A protein surface that mixes carboxylates, arginines and a few apolar groups poses a problem of exchange. Its charged side chains are comfortable in water, and a binder that covers them has to repay the lost hydration with salt bridges, hydrogen bonds or close packing. The target here is an acylphosphatase from Actinomycetota, and the binder is a nanobody of 114 residues. Every complex described is a model, and every binding outcome is a prediction drawn from such models rather than a measurement.

Target sequence: MSDSATGPAGSTTAVRLVVRGDVQGVGYRAAAGSRAQELGLVGWVRNEADGTVALHVEGPPEAVDEMVAWSRQGPSSASVEGVDEREAEPHGPSAFDVRA

Starting nanobody: QVQLVESGGGLVQAEGSLRLSCLVSGDDFDLYAAGWYRQAPGKQREFVARIRSTGVTNYADSVRGRFTISKDNSKKTLYLQMGSLQPEDTAVYYCRLVTYLGYWGQGTQVTVSS

In silico complex, binder last:
């Protein structure tokens, strides 16, 4: 049984994530962009000066939950030590932007 | 390996209450969203309630105001307090931990008689 479960229709949630670990220069942002597109999410991902990767993720709560779970794993080339999650305000971007 | 074990189901009269528990074995229970789903005979599995690692909760409209999801991170246990039960709530209830692999429990039967 794969993804047969459904959640509340029409609702949107947004979260901010900060990913710690060996996560820059290892393809994390590109992988995050691909996963967000698979899940139908919008937002952005970027590297931070302190060595973390930040994300803003908006979409249906079920898809956001799956993205948060993915972010703690990342691509096989990354070593994620932790992800800090907080609620964010949705601001309705049209796509998921992989930033520098 | 993550295992999820639901308990607390049973037969209850309409307007009664039950509390379901889901014990999660394995690491990182507190890092992931967790939730309850249910499946009545002949129907698709449907969302009931979710709690995120931040503590934010969401409910299906059909249970809002009657059911309460909560968790105890120290006991690695997810709860569903079900009140004002109706025959339409009869279903197998499943807990889920939303990891990359999407773990599910085996389910617990709730039967609400009129």
């Amino acid at each position: 049984m794969s993804d047969s479960a459904t959640g509340p229709a029409g609702s949107t949630t947004a979260v901010r994530l900060v990913v710690r670990g060996d996560v820059q220069g290892v393809g994390y942002r590109a992988a995050a962009g691909s996963r967000a597109q698979e899940l139908g999410l919008v937002g952005w991902v970027r590297n931070e000066a302190d060595g973390t990767v930040a994300l803003h993720v908006e979409g249906p709560p079920e898809a956001v939950d799956e993205m948060v779970a993915w972010s703690r794993q990342g691509p096989s080339s990354a070593s994620v030590e932790g992800v800090d999650e907080r609620e964010a305000e949705p601001h309705g971007p049209s796509a998921f932007d992989v930033r520098a | 390996q993550v295992q999820l074990v639901e308990s607390g189901g049973g037969l209850v009269q309409a307007e009664g209450s039950l509390r379901l528990s889901c014990l999660v074995s394995g690491d990182d229970f507190d890092l992931y969203a967790a939730g309850w789903y249910r499946q009545a005979p002949g129907k698709q599995r449907e969302f009931v309630a979710r709690i995120r690692s931040t503590g934010v909760t969401n409910y299906a409209d059909s249970v809002r105001g009657r059911f309460t999801i909560s968790k105890d991170n120290s006991k690695k246990t997810l709860y569903l307090q079900m009140g004002s039960l109706q025959p339409e709530d009869t279903a197998v209830y499943y807990c889920r931990l939303v990891t990359y692999l999407g773990y599910w429990g085996q389910g617990t039967q709730v039967t609400v008689s009129s």

Numbering runs sequentially along each chain, with no antibody scheme applied. Substitutions are always in the binder, and each round is compared with the working design, the best sequence up to that point.

## Round 1: positions 31, 52 and 99

L31→Y, R52→K and T99→F change one residue in each CDR. The starting design has no dependable placement on the target, so the old side chains have no assignable partners. When these substitutions go into the binder, predicted affinity falls. The variant is also poorly placed, and the loss cannot be divided among the added rings and the exchanged cation.

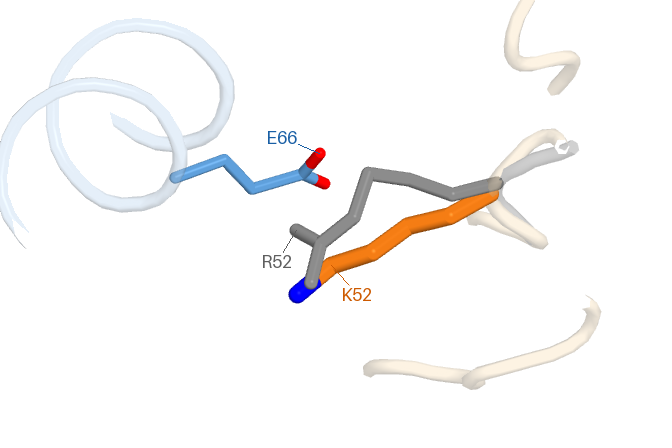
R52→K near target E66, with the old binder laid onto the new pose; the old side chain is gray, the new one orange and target residues blue. In every panel, a dashed line is a polar contact in that particular model; only those that persist from model to model count as bonds in the text.

## Round 2: position 33

A33→I enlarges a CDR1 methyl group, whose contacts are unknown, into a branched hydrocarbon. Taken alone, this variant is expected to bind less tightly than the working design. Its pose stays uncertain, so crowding is only a guess at the cause.

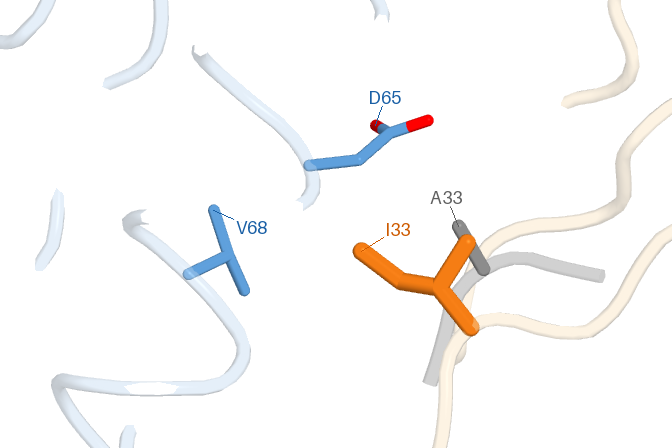
A33→I beside target D65 and V68.

## Round 3: position 96

R96→Y replaces a CDR3 cation that has no established partner with a neutral aromatic. On evaluation, this binder is predicted to bind more weakly. No reliable contacts emerge, but losing a positive charge could be costly against an acid-rich protein.

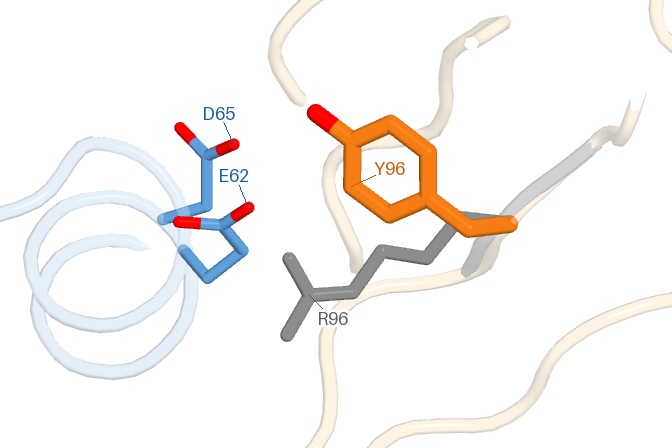
R96→Y near target E62 and D65, with the old binder laid onto the new pose.

## Round 4: position 96

R96→P exchanges the same arginine for a residue that restricts the backbone. Modeling suggests that the binder loses affinity, and it still finds no settled pose. Proline shares tyrosine's lack of charge and may also distort the base of CDR3.

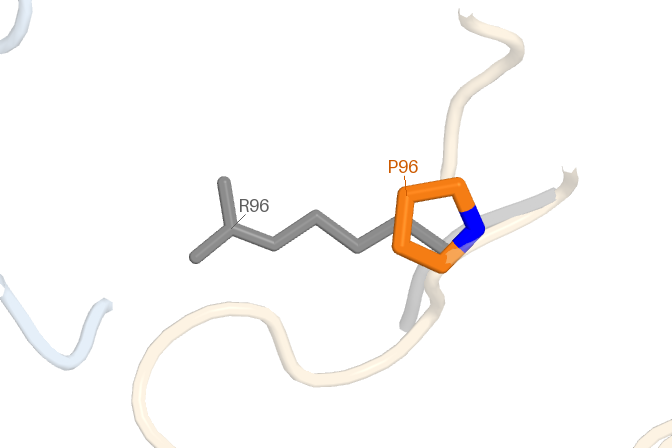
R96→P, with the old binder laid onto the new pose and no target residue close enough to draw.

## Round 5: position 99

T99→M trades a short polar side chain in CDR3, with no known target contact, for a long, flexible, apolar one. With methionine in the binder, computed affinity drops. The model is too uncertain to say why.

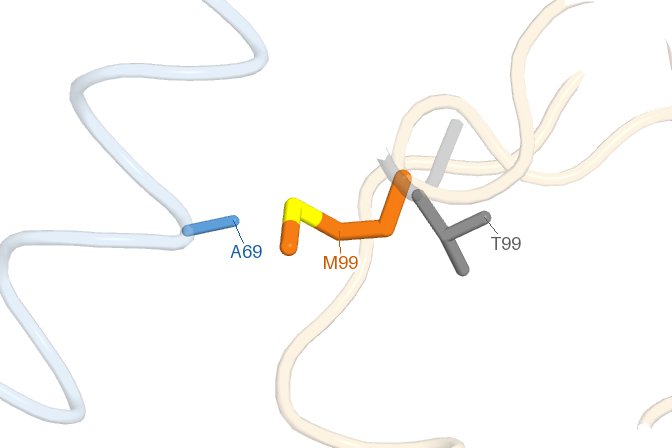
T99→M near target A69, with the old binder laid onto the new pose.

## Round 6: positions 59, 98 and 100

Y59→D adds an acid in CDR2, while V98→L and Y100→N reshape CDR3. None of the old residues has a defined partner. Taken as a set, these substitutions are expected to loosen binding. The pose remains unresolved, and the added charge, longer side chain and lost rings cannot be judged separately.

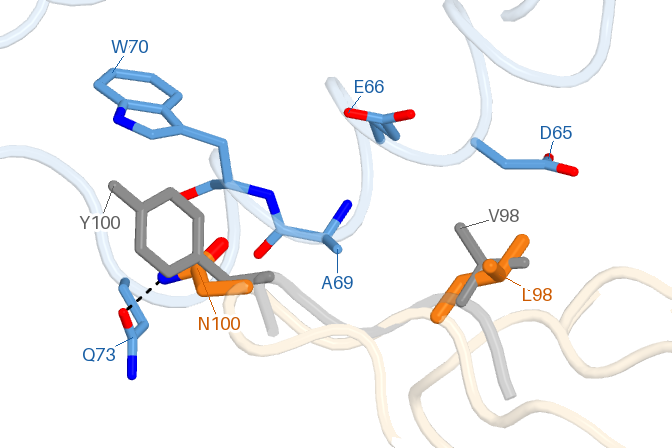
Y100→N and V98→L with target D65, E66, A69, W70 and Q73.

## Round 7: position 100

Y100→G removes the whole side chain from this CDR3 tyrosine, whose contacts are undetermined. The evaluation predicts weaker binding. Without a trustworthy pose, lost aromatic surface and a floppier loop are both plausible causes.

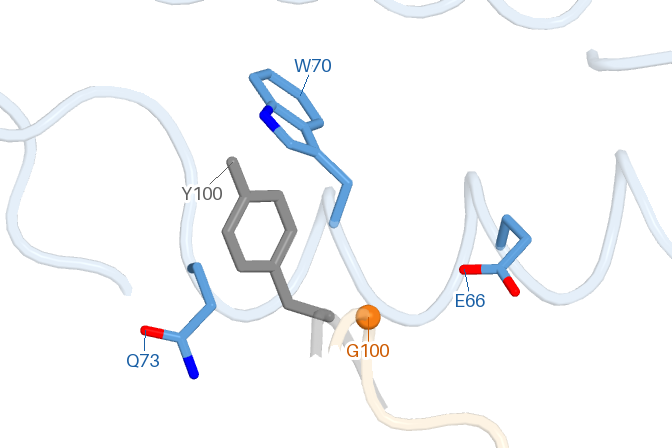
Y100→G with target E66, W70 and Q73.

## Round 8: position 50

R50→P puts proline at the start of CDR2, in place of an arginine with no assigned partner. Modeling suggests a loss of affinity, again without a clear binding geometry. Removing the cation may matter, as may removing a backbone NH from a strand.

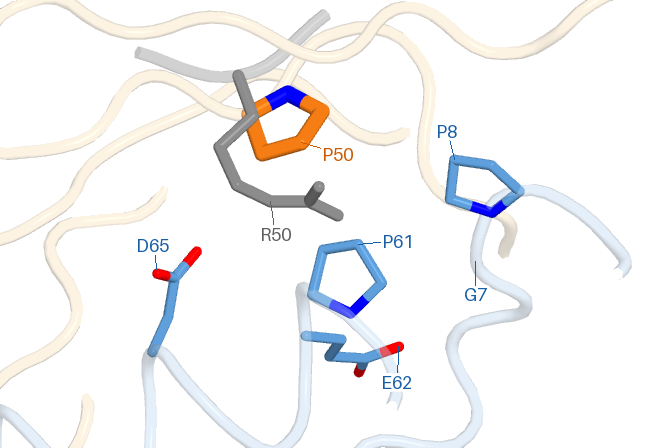
R50→P with target G7, P8, P61, E62 and D65.

## Round 9: positions 31, 50 and 100

L31→I changes branching in CDR1, R50→F swaps charge for a ring in CDR2, and Y100→S shrinks a CDR3 residue. What the old side chains touch is unknown. When all three go in, predicted affinity declines. No credible pose appears, although the result agrees with the earlier losses on replacing binder R50 or Y100.

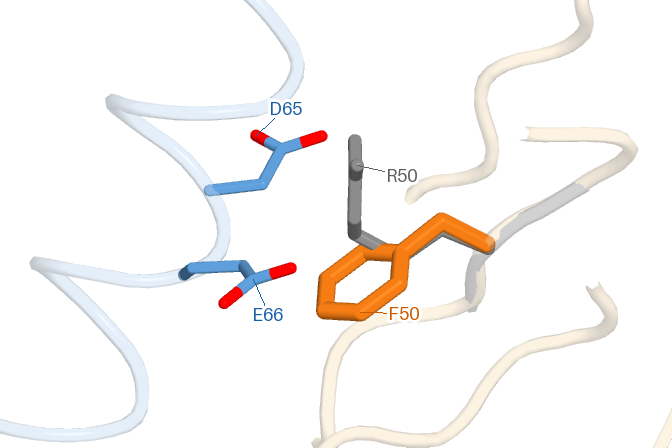
R50→F near target D65 and E66, with the old binder laid onto the new pose.

## Round 10: positions 32, 53 and 96

Y32→F removes a CDR1 hydroxyl, S53→E adds a CDR2 acid, and R96→I removes a CDR3 cation, all at positions without defined contacts. Taken together, they may well weaken binding in the model. The variant stays unplaced. Its more negative charge could be unwelcome on this target, but no substitution is isolated.

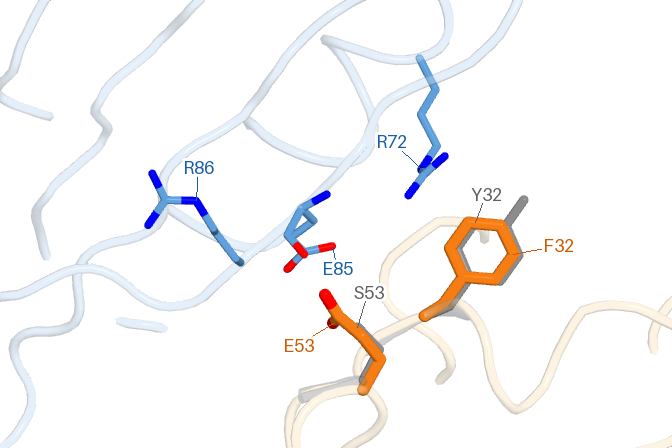
Y32→F and S53→E near target R72, E85 and R86, with the old binder laid onto the new pose.

## Round 11: positions 31, 53 and 101

L31→V shortens a CDR1 side chain, S53→A drops a CDR2 hydroxyl, and L101→P stiffens CDR3. The old residues have no assignable contacts. On evaluation, this binder is predicted to bind more strongly, and it becomes the working design with all three substitutions.

A credible pose now appears. Binder V31 rests against target R72, binder A53 grazes target E85, and binder P101 makes no persistent contact. Smaller side chains may allow a closer approach, and proline may organize the loop, but the credit belongs to the set.

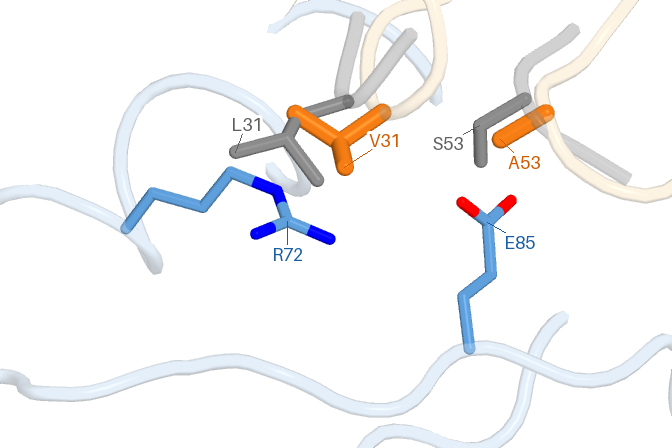
L31→V and S53→A with target R72 and E85.

## Round 12: position 102

G102→S adds a small side chain late in CDR3, where glycine has no lasting contact with the target. Modeling suggests a large gain in affinity, and the substitution is carried forward.

The serine makes no lasting contact either. Elsewhere, binder R52 gains packing against target V15 and E85, and binder R96 gains a salt bridge to target E62. The effect is probably indirect: serine allows fewer backbone conformations than glycine and may steady CDR3 in a shape that seats the whole binder better.

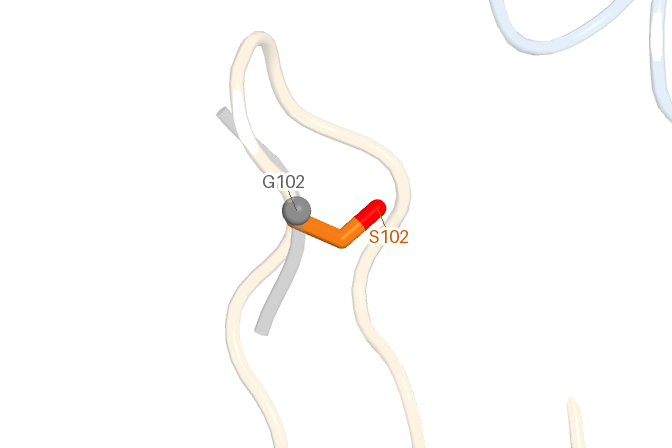
G102→S, with no target residue close enough to draw.

## Round 13: position 50

R50→W replaces an arginine that packs against target P61 and E62 and forms salt bridges with target E62 and D65. When tryptophan goes into the binder, predicted affinity falls sharply.

The indole lies against target E62 and D65 and hydrogen bonds to D65. Binder R52 rearranges, gaining a salt bridge to target E85 and packing on D65, but losing its hydrogen bond to T13 and its packing on V15 and E85. A bulky neutral ring probably covers these helix carboxylates without compensating their charge.

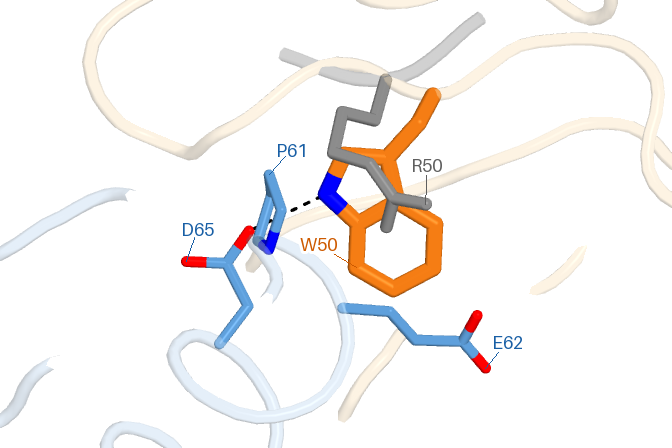
R50→W with target P61, E62 and D65.

## Round 14: positions 50, 52 and 53

R50→N, R52→S and A53→L all fall in CDR2. Binder R50 pairs with target E62 and D65, and binder A53 brushes target E85. Binder R52 hydrogen bonds to target T13, packs against V15 and E85, and forms salt bridges with D65 and E87. Taken as a set, the substitutions are expected to make binding far weaker.

The pose is no longer reliable. Removing both cations beside a cluster of acids is a plausible cause, and the larger leucine could contribute.

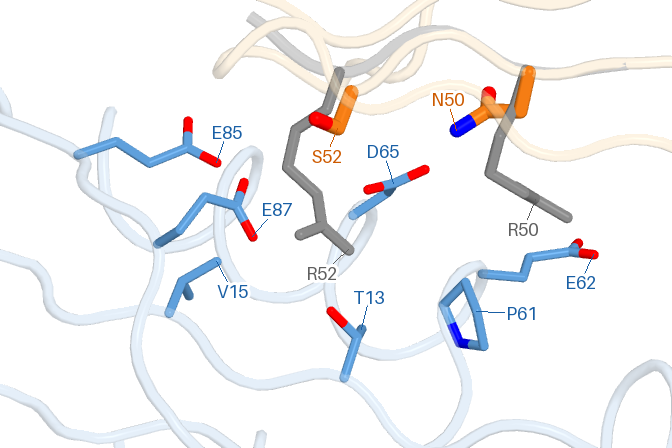
R52→S and R50→N with target T13, V15, P61, E62, D65, E85 and E87, the variant laid onto the earlier design's pose.

## Round 15: position 96

R96→K keeps the charge of a CDR3 residue that forms salt bridges with target E62 and E66. The evaluation predicts binding about as strong as the working design's, which keeps its arginine.

Lysine only skims target D3 and E66. Binder R50 loses its hold on target E62, while binder R52 gains a salt bridge to target E85. Since the neutral replacements in the starting design all fared worse, positive charge here may matter more than the exact pairing.

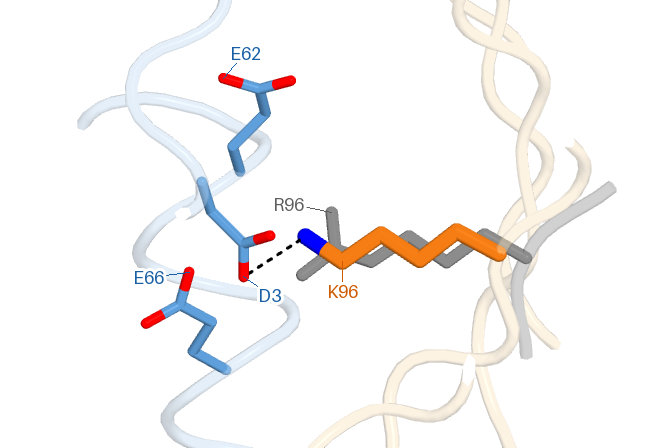
R96→K with target D3, E62 and E66.

## Round 16: position 54

T54→R lengthens a CDR2 residue that packs against target E85 and E87, on a strand, and hydrogen bonds to E87. Modeling suggests that the binder loses much of its affinity.

The pose shifts, and the arginine makes only glancing contact with target E85 and R86. Nearby acids do not guarantee a salt bridge: the side chain may be too long for threonine's place, and target R86 may repel it.

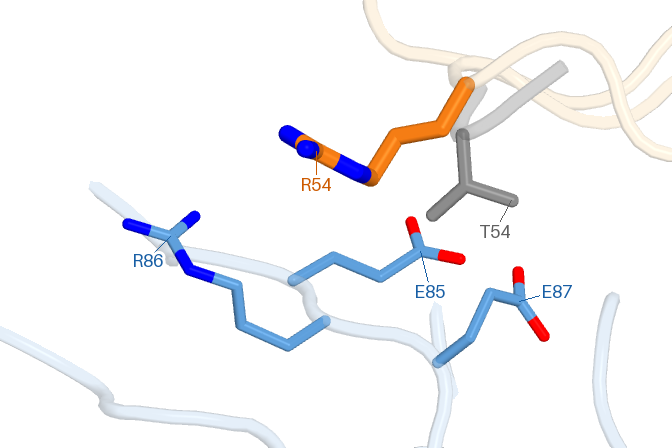
T54→R with target E85, R86 and E87.

## Round 17: position 52

R52→E reverses the charge of the CDR2 residue that touches target T13, V15 and E85 and pairs with target D65 and E87. With glutamate in the binder, computed affinity drops steeply. No dependable pose survives, probably because the new carboxylate is repelled by the acids around it.

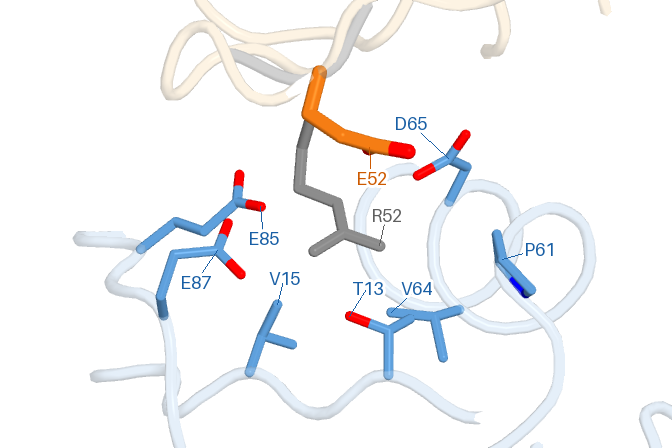
R52→E with target T13, V15, P61, V64, D65, E85 and E87, the variant laid onto the earlier design's pose.

## Round 18: positions 52, 54 and 100

R52→L, T54→N and Y100→T alter CDR2 and CDR3. Binder R52 spans target D65 and E87, binder T54 hydrogen bonds to target E87, and binder Y100 lies against target R35, A69, W70 and Q73. Taken together, the substitutions are predicted to give much looser binding.

The model loses its defined pose. Placing a hydrocarbon among acids, disturbing the strand contact and removing the ring could each be responsible.

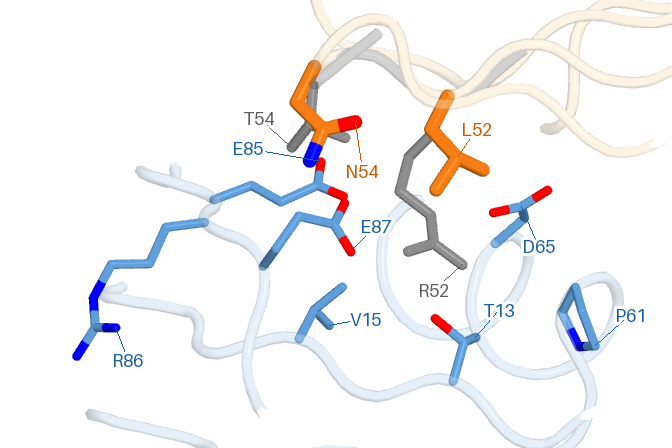
R52→L and T54→N with target T13, V15, P61, D65, E85, R86 and E87, the variant laid onto the earlier design's pose.

## Round 19: position 52

R52→S puts a short, neutral hydroxyl side chain in place of the arginine that contacts target T13, V15, D65, E85 and E87. On evaluation, this binder is predicted to bind more strongly, and it becomes the working design.

Serine just brushes target E85. Binder R50 lets go of target E62, and binder T54 loses its hydrogen bond to target E87. Meanwhile the binder's framework engages target E62, with Y37 hydrogen bonding to it and F47 packing against it. Removing the long arginine may let the binder settle differently, without the repulsion that glutamate would bring. The loss in round 14 therefore probably arises from R50→N, A53→L or the combination.

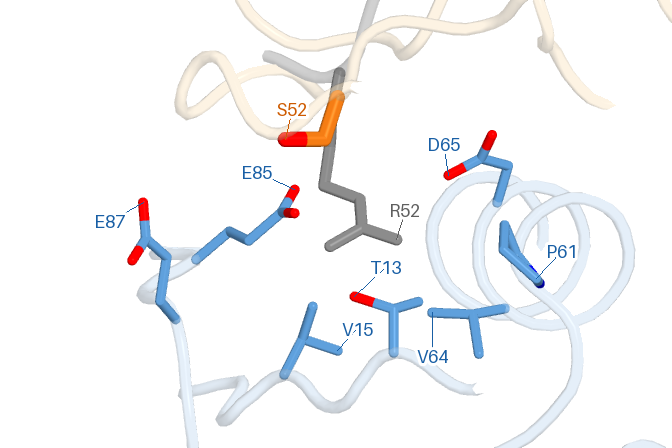
R52→S with target T13, V15, P61, V64, D65, E85 and E87.

## The resulting design

The best design overall carries L31→V, R52→S, S53→A, L101→P and G102→S. It has a confidently modeled interface and is predicted to bind far better than the starting nanobody.

Final sequence: QVQLVESGGGLVQAEGSLRLSCLVSGDDFDVYAAGWYRQAPGKQREFVARISATGVTNYADSVRGRFTISKDNSKKTLYLQMGSLQPEDTAVYYCRLVTYPSYWGQGTQVTVSS

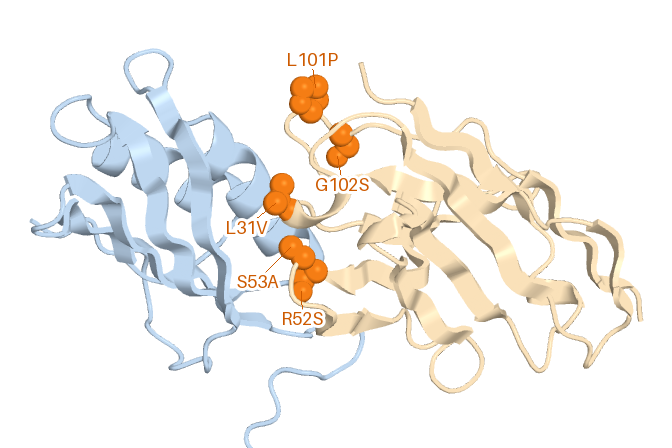
The whole final complex, with the target pale blue, the binder pale orange and the side chains that differ from the start as orange spheres.

## What this target wants

The predictions favor cations facing the target's acidic helix. Binder R50 pairs with target D65 and packs against P61, and binder R96 pairs with target E66, although lysine does about as well there. The binder's framework aromatics Y37 and F47 cover target E62, with the tyrosine supplying a hydrogen bond.

Packing completes the modeled interface. Binder Y100 lies against target A69, W70 and Q73, binder Y32 against target A69 and R72, and binder V31 against target R72. The compact binder residues A33 and V98 meet target D65, with V98 also reaching E66. Binder T54 and V56 rest on the target strand at E85 and E87 respectively, and binder N58 touches target P61. Several of these positions are never varied alone, so their preferences remain tentative.

The predictions also favor a small neutral residue at binder position 52 and serine over glycine at 102, though neither contributes much direct contact. They disfavor removing the charge at binder 50 or 96, stripping the ring from 100, placing an acid at 52 and lengthening 54 to arginine. Positive charge appears to help this binder only where it fits, and an arginine can form salt bridges and still be worth replacing.